# Mutations in a minibinder against a GNAT acetyltransferase

## The site

This site posed a mixed chemical problem: an exposed β-strand edge offered backbone hydrogen bonds, while the neighbouring helix presented a shallow, alanine-rich surface bordered by positively charged arginines. The target was a GNAT-family acetyltransferase from Alphaproteobacteria, possibly one domain of a larger protein, and the binder had 76 residues. All structures and effects on binding were computed rather than measured, and may be mistaken.

Target sequence: MEKIFTLRRASPQDAPILARIAGEAYSPYIPLMGKEPAPMGADYAGHIAQDTCFVAVLSEQVAAFAVLIQKPDGWWLETIATDPKYQRGGAGAALLARCGRFLRAEGASSYQLYTNEVMSGPYGWYLRCGFVETRRGTQDGFARIFMAKDLAQG

Starting binder: MKLREALEERGFEVEDIEPFPEGNVITLSYEAKDPDIGIAVVLPGSDNEDFDEDDEDILRDPAIQAAFALQEAMNA

Structure prediction before any mutation:
């Protein structure tokens, strides 16, 4: 039932919804990190205007979103978040598939992300999605794990 | 009739089939050719690694039937 998603670019009207989803998805990590995860304070209206943002829609509701940013060192998955009420339904996988297709069309051979060391569930999920750990380190007071995924050319 | 053939007959283009822990994800585009709009169908969970897109029983999957129903709504 929750196995089919419409995939589209985020629109300006989605910005409050993305912020809510990020707030709900990331707030459980505040006690573990001792501070607010960065996605909870991000400017989603800005990302929608300037970066590549996809949403996965289920039954006319935004269930999840992803933000891709092109930096000098390549493409980054800046944020991916699923509304807790739709978690484990495949929305994240649908978004990663969409991101991969977009990035291959842009000519990218890989993309990167980082996550916090306390986010063991997401880390394990990224590994199973084909990301590999590239480095770890403390950055701006965050204990981060950096990961990259190779994109196959079809 | 096989999966790709059935989807294409209904105006979908199969863009990719990629394995994920949640199942194989089929990404589709539709005849409107808007690159920003597509459909993702997530088929059998991570505990079923024997995906065969040529298995005709796959057309009975509720997610595939939902994609067909969505196509009919978009053409109405």
């Amino acid at each position: 039932m929750e196995k089919i998603f419409t995939l589209r670019r985020a629109s300006p009207q989605d910005a409050p919804i993305l912020a809510r989803i990020a707030g709900e998805a990331y707030s459980p990590y505040i006690p573990l990190m001792g501070k607010e995860p960065a996605p909870m304070g991000a400017d989603y209206a800005g990302h929608i205007a300037q970066d590549t943002c996809f949403v996965a829609v289920l039954s006319e509701q935004v269930a999840a979103f992803a933000v891709l940013i092109q930096k000098p060192d390549g493409w980054w998955l800046e944020t991916i978040a699923t509304d807790p009420k739709y978690q484990r339904g495949g929305a994240g996988a649908a978004l990663l598939a969409r991101c991969g297709r977009f990035l291959r069309a842009e000519g990218a051979s890989s993309y990167q992300l980082y996550t916090n060391e306390v986010m063991s569930g997401p880390y394990g999920w990224y590994l199973r999605c084909g990301f590999v750990e590239t480095r770890r380190g403390t950055q701006d007071g965050f204990a981060r794990i950096f990961m990259a995924k190779d994109l196959a050319q079809g | 009739m096989k999966l790709r053939e059935a989807l294409e007959e209904r105006g979908f283009e199969v863009e990719d089939i990629e394995p994920f822990p949640e199942g194989n994800v089929i990404t589709l585009s539709y005849e409107a050719k808007d690159p920003d709009i597509g459909i993702a169908v997530v088929l059998p969970g991570s505990d079923n690694e024997d995906f065969d897109e040529d298995d005709e029983d796959i057309l009975r999957d509720p997610a595939i039937q939902a994609a067909f129903a969505l196509q009919e709504a978009m053409n109405a």

Initially, binder strand 3 paired with the target's edge, G38, A40 and V42 forming backbone hydrogen bonds to target L7, F5 and K3. Binder strands 1 and 2 covered the helix bearing target A93 and A97, and binder helix 3 rested against target K3 and I4. Each round was built on, and compared with, the best design so far, termed the reference. All mutations were in the binder.

## The helix face and strand edge

In round 1, F20M/P21D/A66F reduced predicted binding and was not retained. Binder F20 had rested on target A93, L96, A97 and C129, P21 on target R128 and C129, and A66 on target I4. The variant could not be placed reliably, so its contacts were unknown. Losing the rigid loop proline or crowding the target with a new phenylalanine may have been responsible.

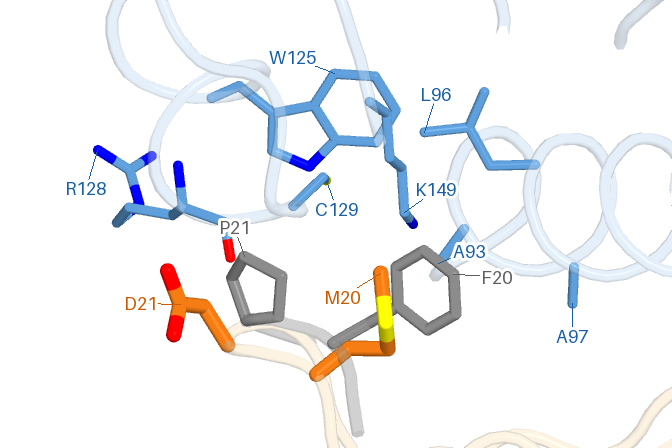
F20M and P21D, overlaid on the earlier design's pose near target A93, L96, A97, R128 and C129, with old side chains gray, new ones orange and target residues blue. Throughout, dashed lines are the polar contacts of just the one model drawn; some don't hold up in repeat predictions, and the text doesn't count them.

Round 2 introduced K33W/G38E/V42L, which was expected to enhance affinity and became the reference. E38 kept the glycine's backbone bond to target L7 and added salt bridges to target R98 and R101. L42 still met target K3 but lacked the valine's packing on target F5 and G90, while loop position 33 made no lasting contact with either side chain. A carboxylate between two arginines was the likeliest benefit, although it was not tested alone.

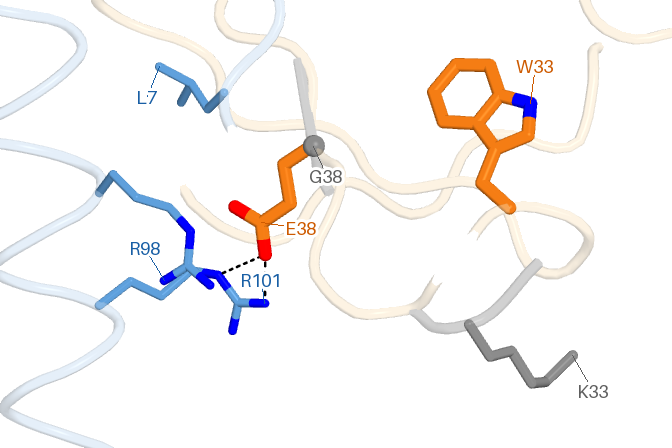
G38E and K33W, shown with target L7, R98 and R101.

Predicted binding was unchanged by D36E/D61N/A73E in round 3, and the reference stood. The longer E36 formed a salt bridge with target R9, which the aspartate had only leaned against; binder positions 61 and 73 did not engage the target. An exposed ion pair may gain little over the hydration it replaces.

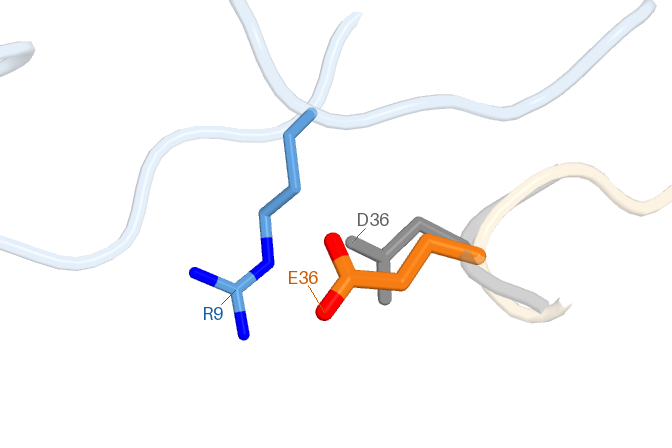
D36E beside target R9.

Round 4, E15P/E18Q/A67R, sharply reduced predicted binding and was discarded. On strand 1, P15 still touched target R101 but could not form a salt bridge, and Q18 traded its bridge to target K149 for packing and a hydrogen bond to the backbone of target A97. On helix 3, R67 pressed on target I4 as binder I39 and A66 lost it. Removing two acids from a basic surface probably contributed, as might placing proline in a strand.

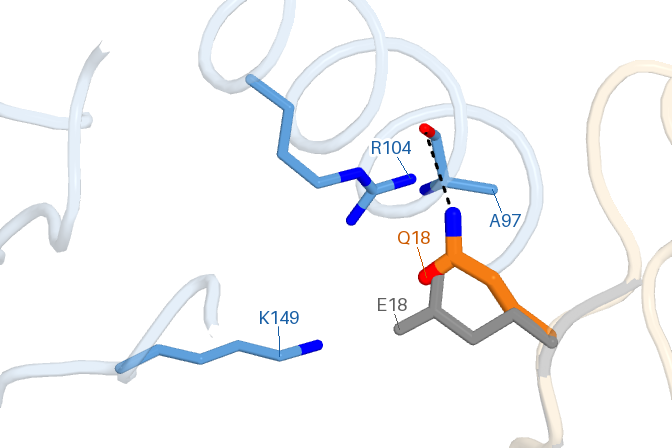
E18Q with target A97, R104 and K149.

With F20M/T27L/N48P in round 5, predicted binding improved, and all three mutations were carried forward. M20 covered the same target residues as the phenylalanine, and loop position 48 stayed clear of the interface. On strand 2, L27 settled onto target A97 and R101, which threonine had only grazed; leucine suits both an alanine methyl and the aliphatic stem of an arginine. Binder E18 also gained a bridge to target R104, and L42 regained target F5. F20M was thus unlikely to explain round 1 by itself.

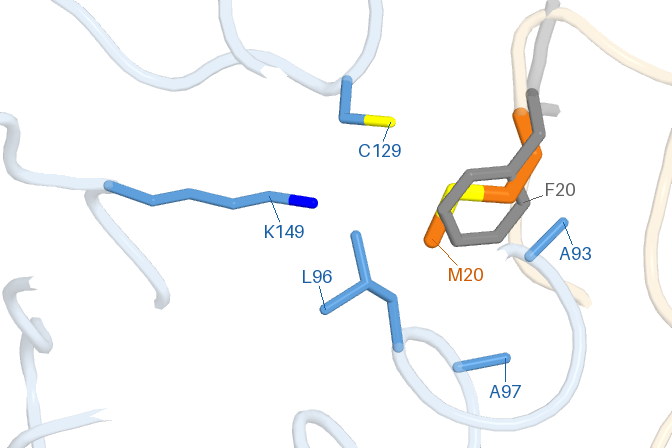
F20M with target A93, L96, A97, C129 and K149.

## The binder core and the strand pairing

I17V/N24V/I58L left predicted binding unchanged in round 6 and was not adopted. These positions, in strand 1, strand 2 and helix 2, had no persistent target contact before or after mutation.

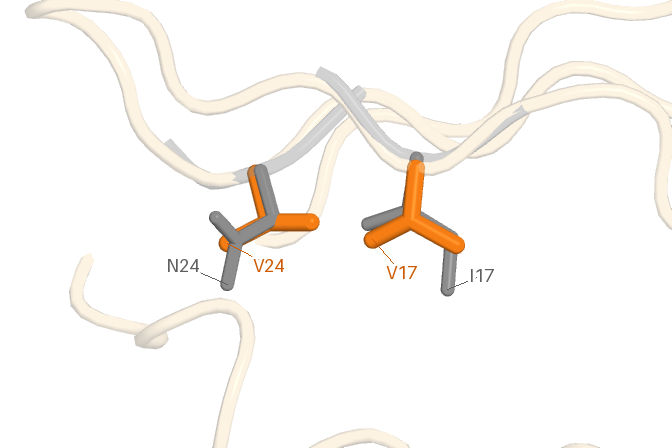
I17V and N24V, with no target residue near enough to draw.

In round 7, A40R/V41I/L42K was expected to reduce affinity greatly, so the reference was kept. All three positions lay on the pairing strand, where A40 had fitted against target L7 and A94, V41 against target I4, and L42 against target K3, F5 and G90. No dependable binding mode emerged. Long, charged side chains at 40 and 42 were probably hard to bury in these close, largely nonpolar surroundings.

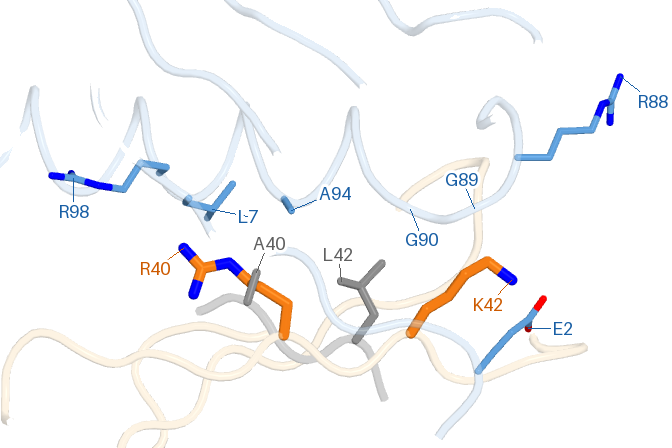
A40R and L42K among target E2, L7, G90, A94 and R98.

Round 8 tested E18P/P21F/V41I; predicted binding fell steeply, and the variant was dropped. Its position on the target was unresolved. Proline removed the E18 carboxylate that had bridged target R104 and K149 and may have distorted strand 1, while phenylalanine replaced the compact ring lying on target R128 and C129. V41I, facing target I4, was shared with round 7, so even this modest enlargement could not be assumed harmless.

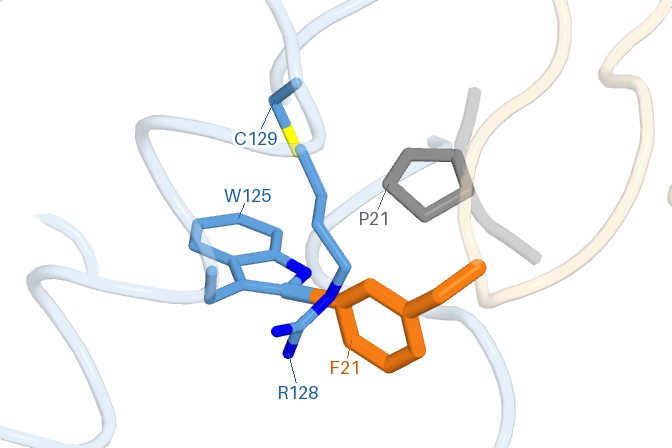
P21F near target W125, R128 and C129.

## The charged rim

A large reduction in predicted binding followed E18D/I39D/L70Y in round 9, and none was kept. D18 still touched target A97 but bridged neither R104 nor K149 of the target, suggesting that reach mattered as well as charge. On strand 3, D39 hydrogen-bonded to target T6, and both it and Y70 of helix 3 made firmer contact with target I4. However, binder V41 and L42 lost their packing on target I4 and F5, respectively.

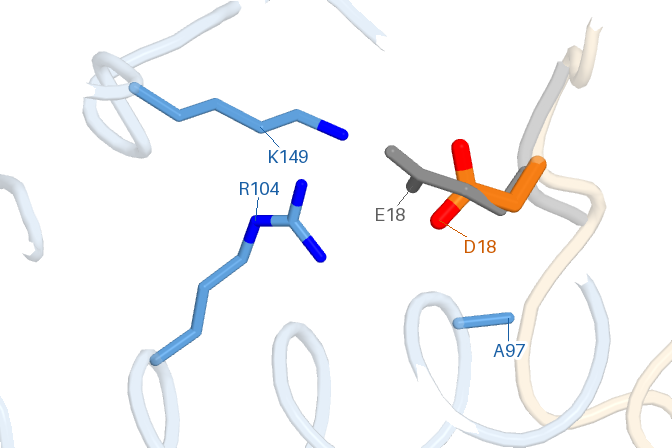
E18D with target A97, R104 and K149.

E15Y/D16S/E22K, in round 10, was expected to reduce affinity and was set aside. Y15 lay against target R101 without an ion pair, and S16 lost the bridge to target R104. In the loop, K22 gave up the glutamate's contacts with target A93 and W125 for a hydrogen bond to the backbone of target R88. Removing three negative charges and adding a positive one probably suited this basic site poorly.

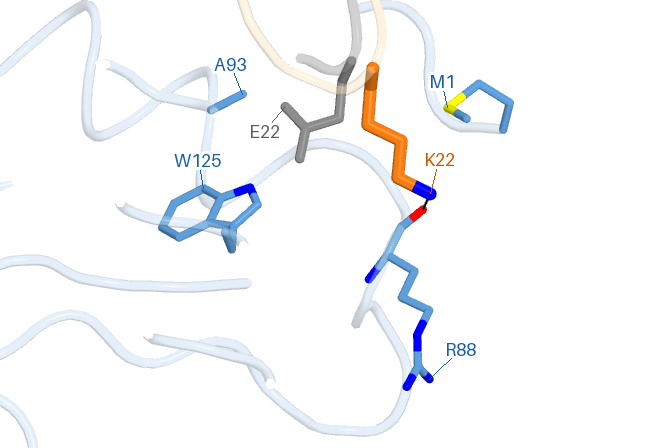
E22K with target M1, R88, A93 and W125.

Round 11 combined L27M/E38Q/A63F and reduced predicted binding, leaving the reference in place. M27 extended to target R98, and F63 packed on target K3 and I4, which alanine had scarcely reached. Q38 preserved the backbone bond to target L7 but lost both arginine salt bridges, and binder L42 slipped from target F5 and G90. Because glutamine resembles glutamate in size but is neutral, the result supported a role for charge at 38, without isolating it.

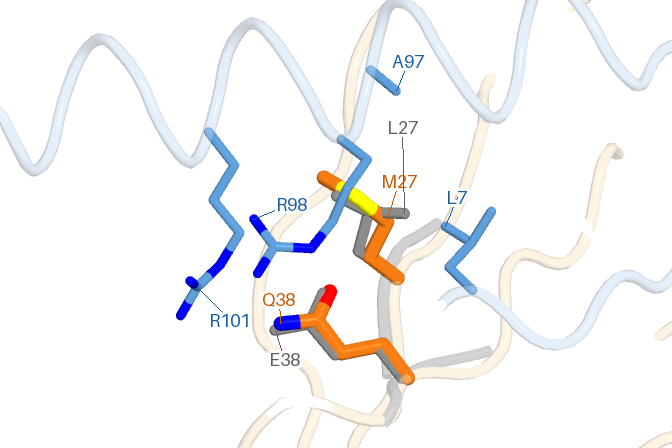
E38Q and L27M with target L7, A97, R98 and R101.

For E15M/D16Q/L27F in round 12, predicted binding was reduced, and the mutations were not retained. M15 touched target R101 without a salt bridge, and Q16 exchanged its bridge to target R104 for a hydrogen bond to target R101. The larger F27 additionally reached target L7 and R98, but binder V25 lost target A93 and binder E18 lost target K149. The added nonpolar contact apparently did not offset these losses.

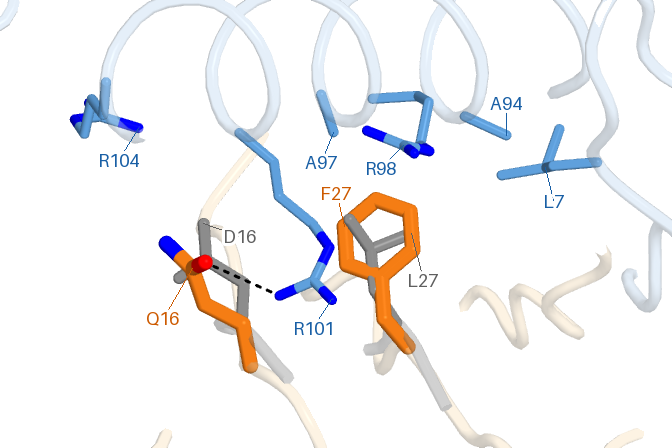
L27F and D16Q with target L7, A97, R98, R101 and R104.

Round 13 brought D16A/N24V/D57E, which improved predicted binding and became the reference. A16 gave up the bridge to target R104 and only brushed target R101; positions 24 and 57 remained off the interface. Binder E22 and P44 gained target M1, whereas binder E18 lost target K149 and V41 lost target I4. These shifts did not clearly explain the gain. The D16 bridge was evidently dispensable here, which made its loss a less likely explanation for rounds 10 and 12.

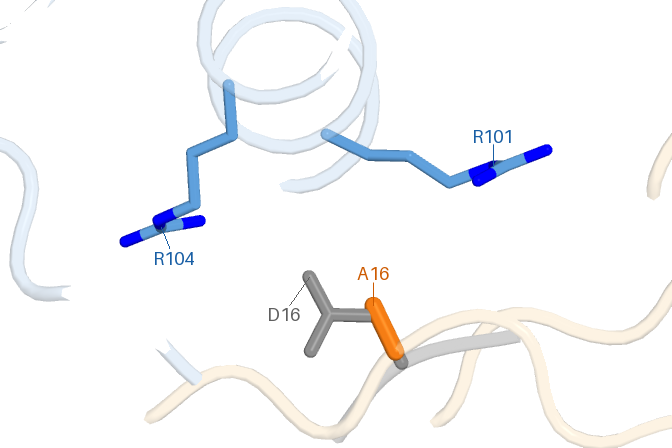
D16A near target R101 and R104.

## The periphery and the packed centre

I17V/D55N/I58L was expected to reduce affinity in round 14 and was passed over. None of these residues engaged the target, yet binder I39 lost target I4 and L42 lost target F5, while V41 and P44 gained target I4 and K3. An indirect effect through the fold was possible, but I17V and I58L had been tolerated in round 6, and the cause remained unclear.

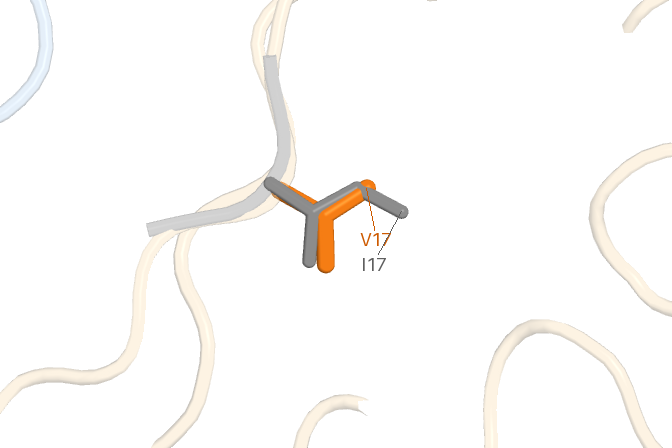
I17V, with no target residue within drawing range.

In round 15, K2T/Y30D/D55N produced no appreciable change in predicted binding, and the reference remained. All three lay in loops without stable target contacts. Elsewhere, binder L70 gained target I4, while E22 and P44 lost packing on target W125 and M1. D55N alone therefore seemed an unlikely cause of the preceding result.

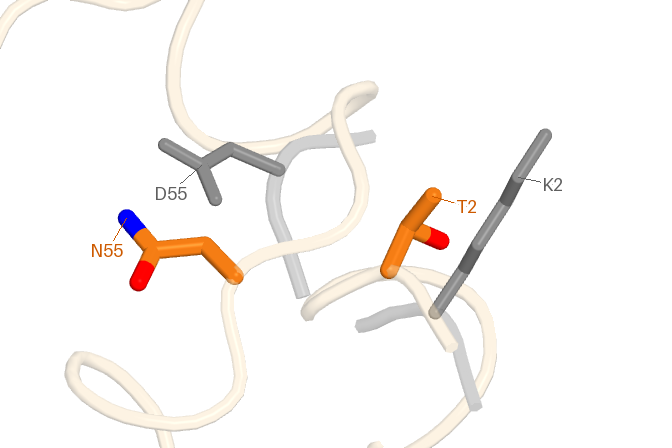
K2T and D55N, with no target residue close enough to show.

Predicted binding was greatly reduced by L27W/A40F/L42W in round 16, and the variant was rejected. Binder L27 had covered target A97, R98 and R101, while A40 and L42 had packed closely along the paired strands. No convincing complex was obtained. Three large aromatics probably overfilled the space between the binder's sheet and the target helix.

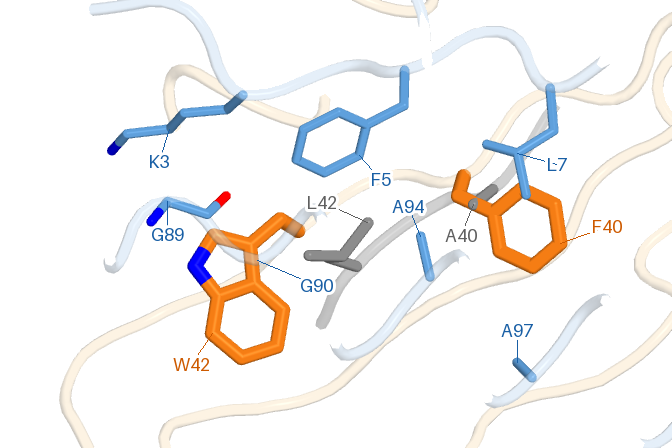
L42W and A40F among target K3, F5, L7, G90, A94 and A97.

Round 17, E15D/V25L/D36L, was expected to reduce affinity substantially and was not carried forward. D15 retained the bridge to target R101, but L25 shifted from target A93 and A97 to A93 and A94, and L36 lost target R9. Binder E38 gained packing on target L7 but lost it on R98, and binder E22 lost packing on target M1 and W125. Leucine may have fitted the flat alanine patch less well than valine.

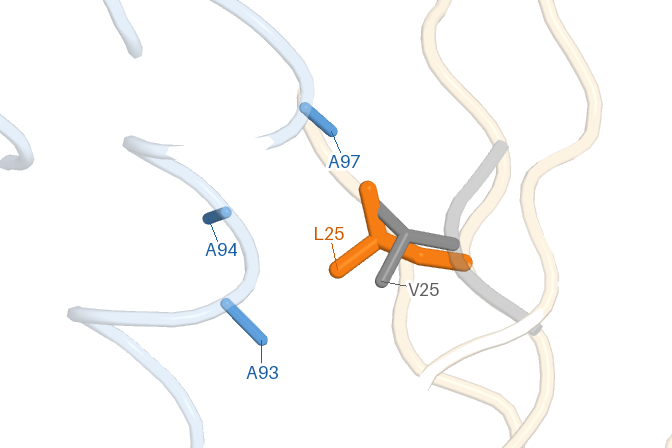
V25L against target A93, A94 and A97.

E31P/S46Y/A73R improved predicted binding in round 18 and became the reference. Neither the two loop positions nor position 73 in helix 3 engaged the target directly. Binder V41 and L70 gained packing on target I4, while binder E22 lost its contacts with target M1 and W125. Proline may have stiffened its loop, but the contacts offered no clear explanation.

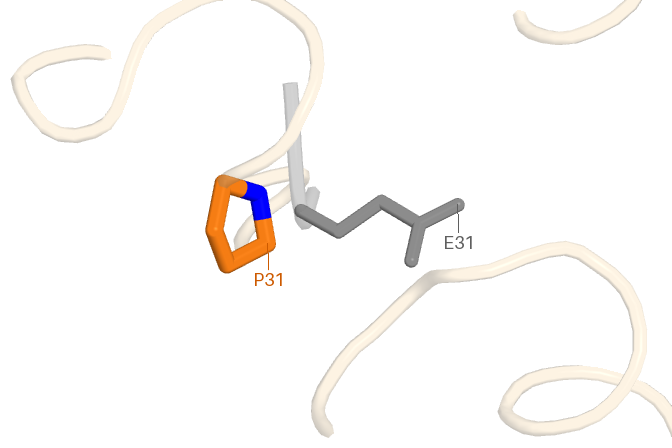
E31P, with no target residue near enough to appear.

## What the predictions favored

The round 18 design was the best overall, combining the mutations of rounds 2, 5, 13 and 18. Its interface was modelled with confidence, and its predicted binding was greatly improved over the start.

Final binder: MKLREALEERGFEVEAIEPMPEGVVILLSYPAWDPDIEIAVLLPGYDPEDFDEDDEEILRDPAIQAAFALQERMNA

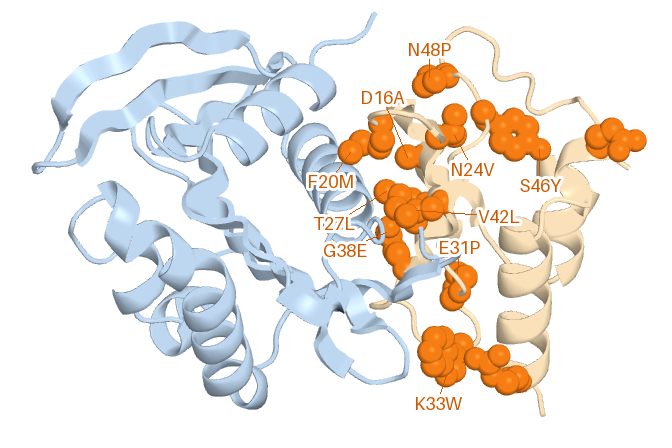
The final complex, with the target pale blue, the binder pale orange and side chains that differ from the start as orange spheres.

The predictions favored a binder strand paired with target K3, F5 and L7, carrying glutamate at 38, a small alanine at 40, valine at 41 and an aliphatic residue such as leucine at 42. Binder A66 and L70 joined V41 around target I4. Across the target helix, the preferred side chains were moderately sized and nonpolar: M20 on target A93 and L96, V25 on A93 and A97, and L27 on A97 and R101. Binder P21 supplied a compact contact with target R128 and C129.

At the rim, the predictions favored glutamates reaching target arginines: E15 to R101, E18 to R104, and E38 to R98 and R101. An acid at binder position 16 was unnecessary, and an added bridge to target R9 brought no evident gain. Designs fared worse when they neutralized or shortened these glutamates, put proline in strand 1, replaced P21, or forced bulky or charged side chains into positions 40 and 42. Because mutations were always made in groups, these preferences remained inferences about individual positions.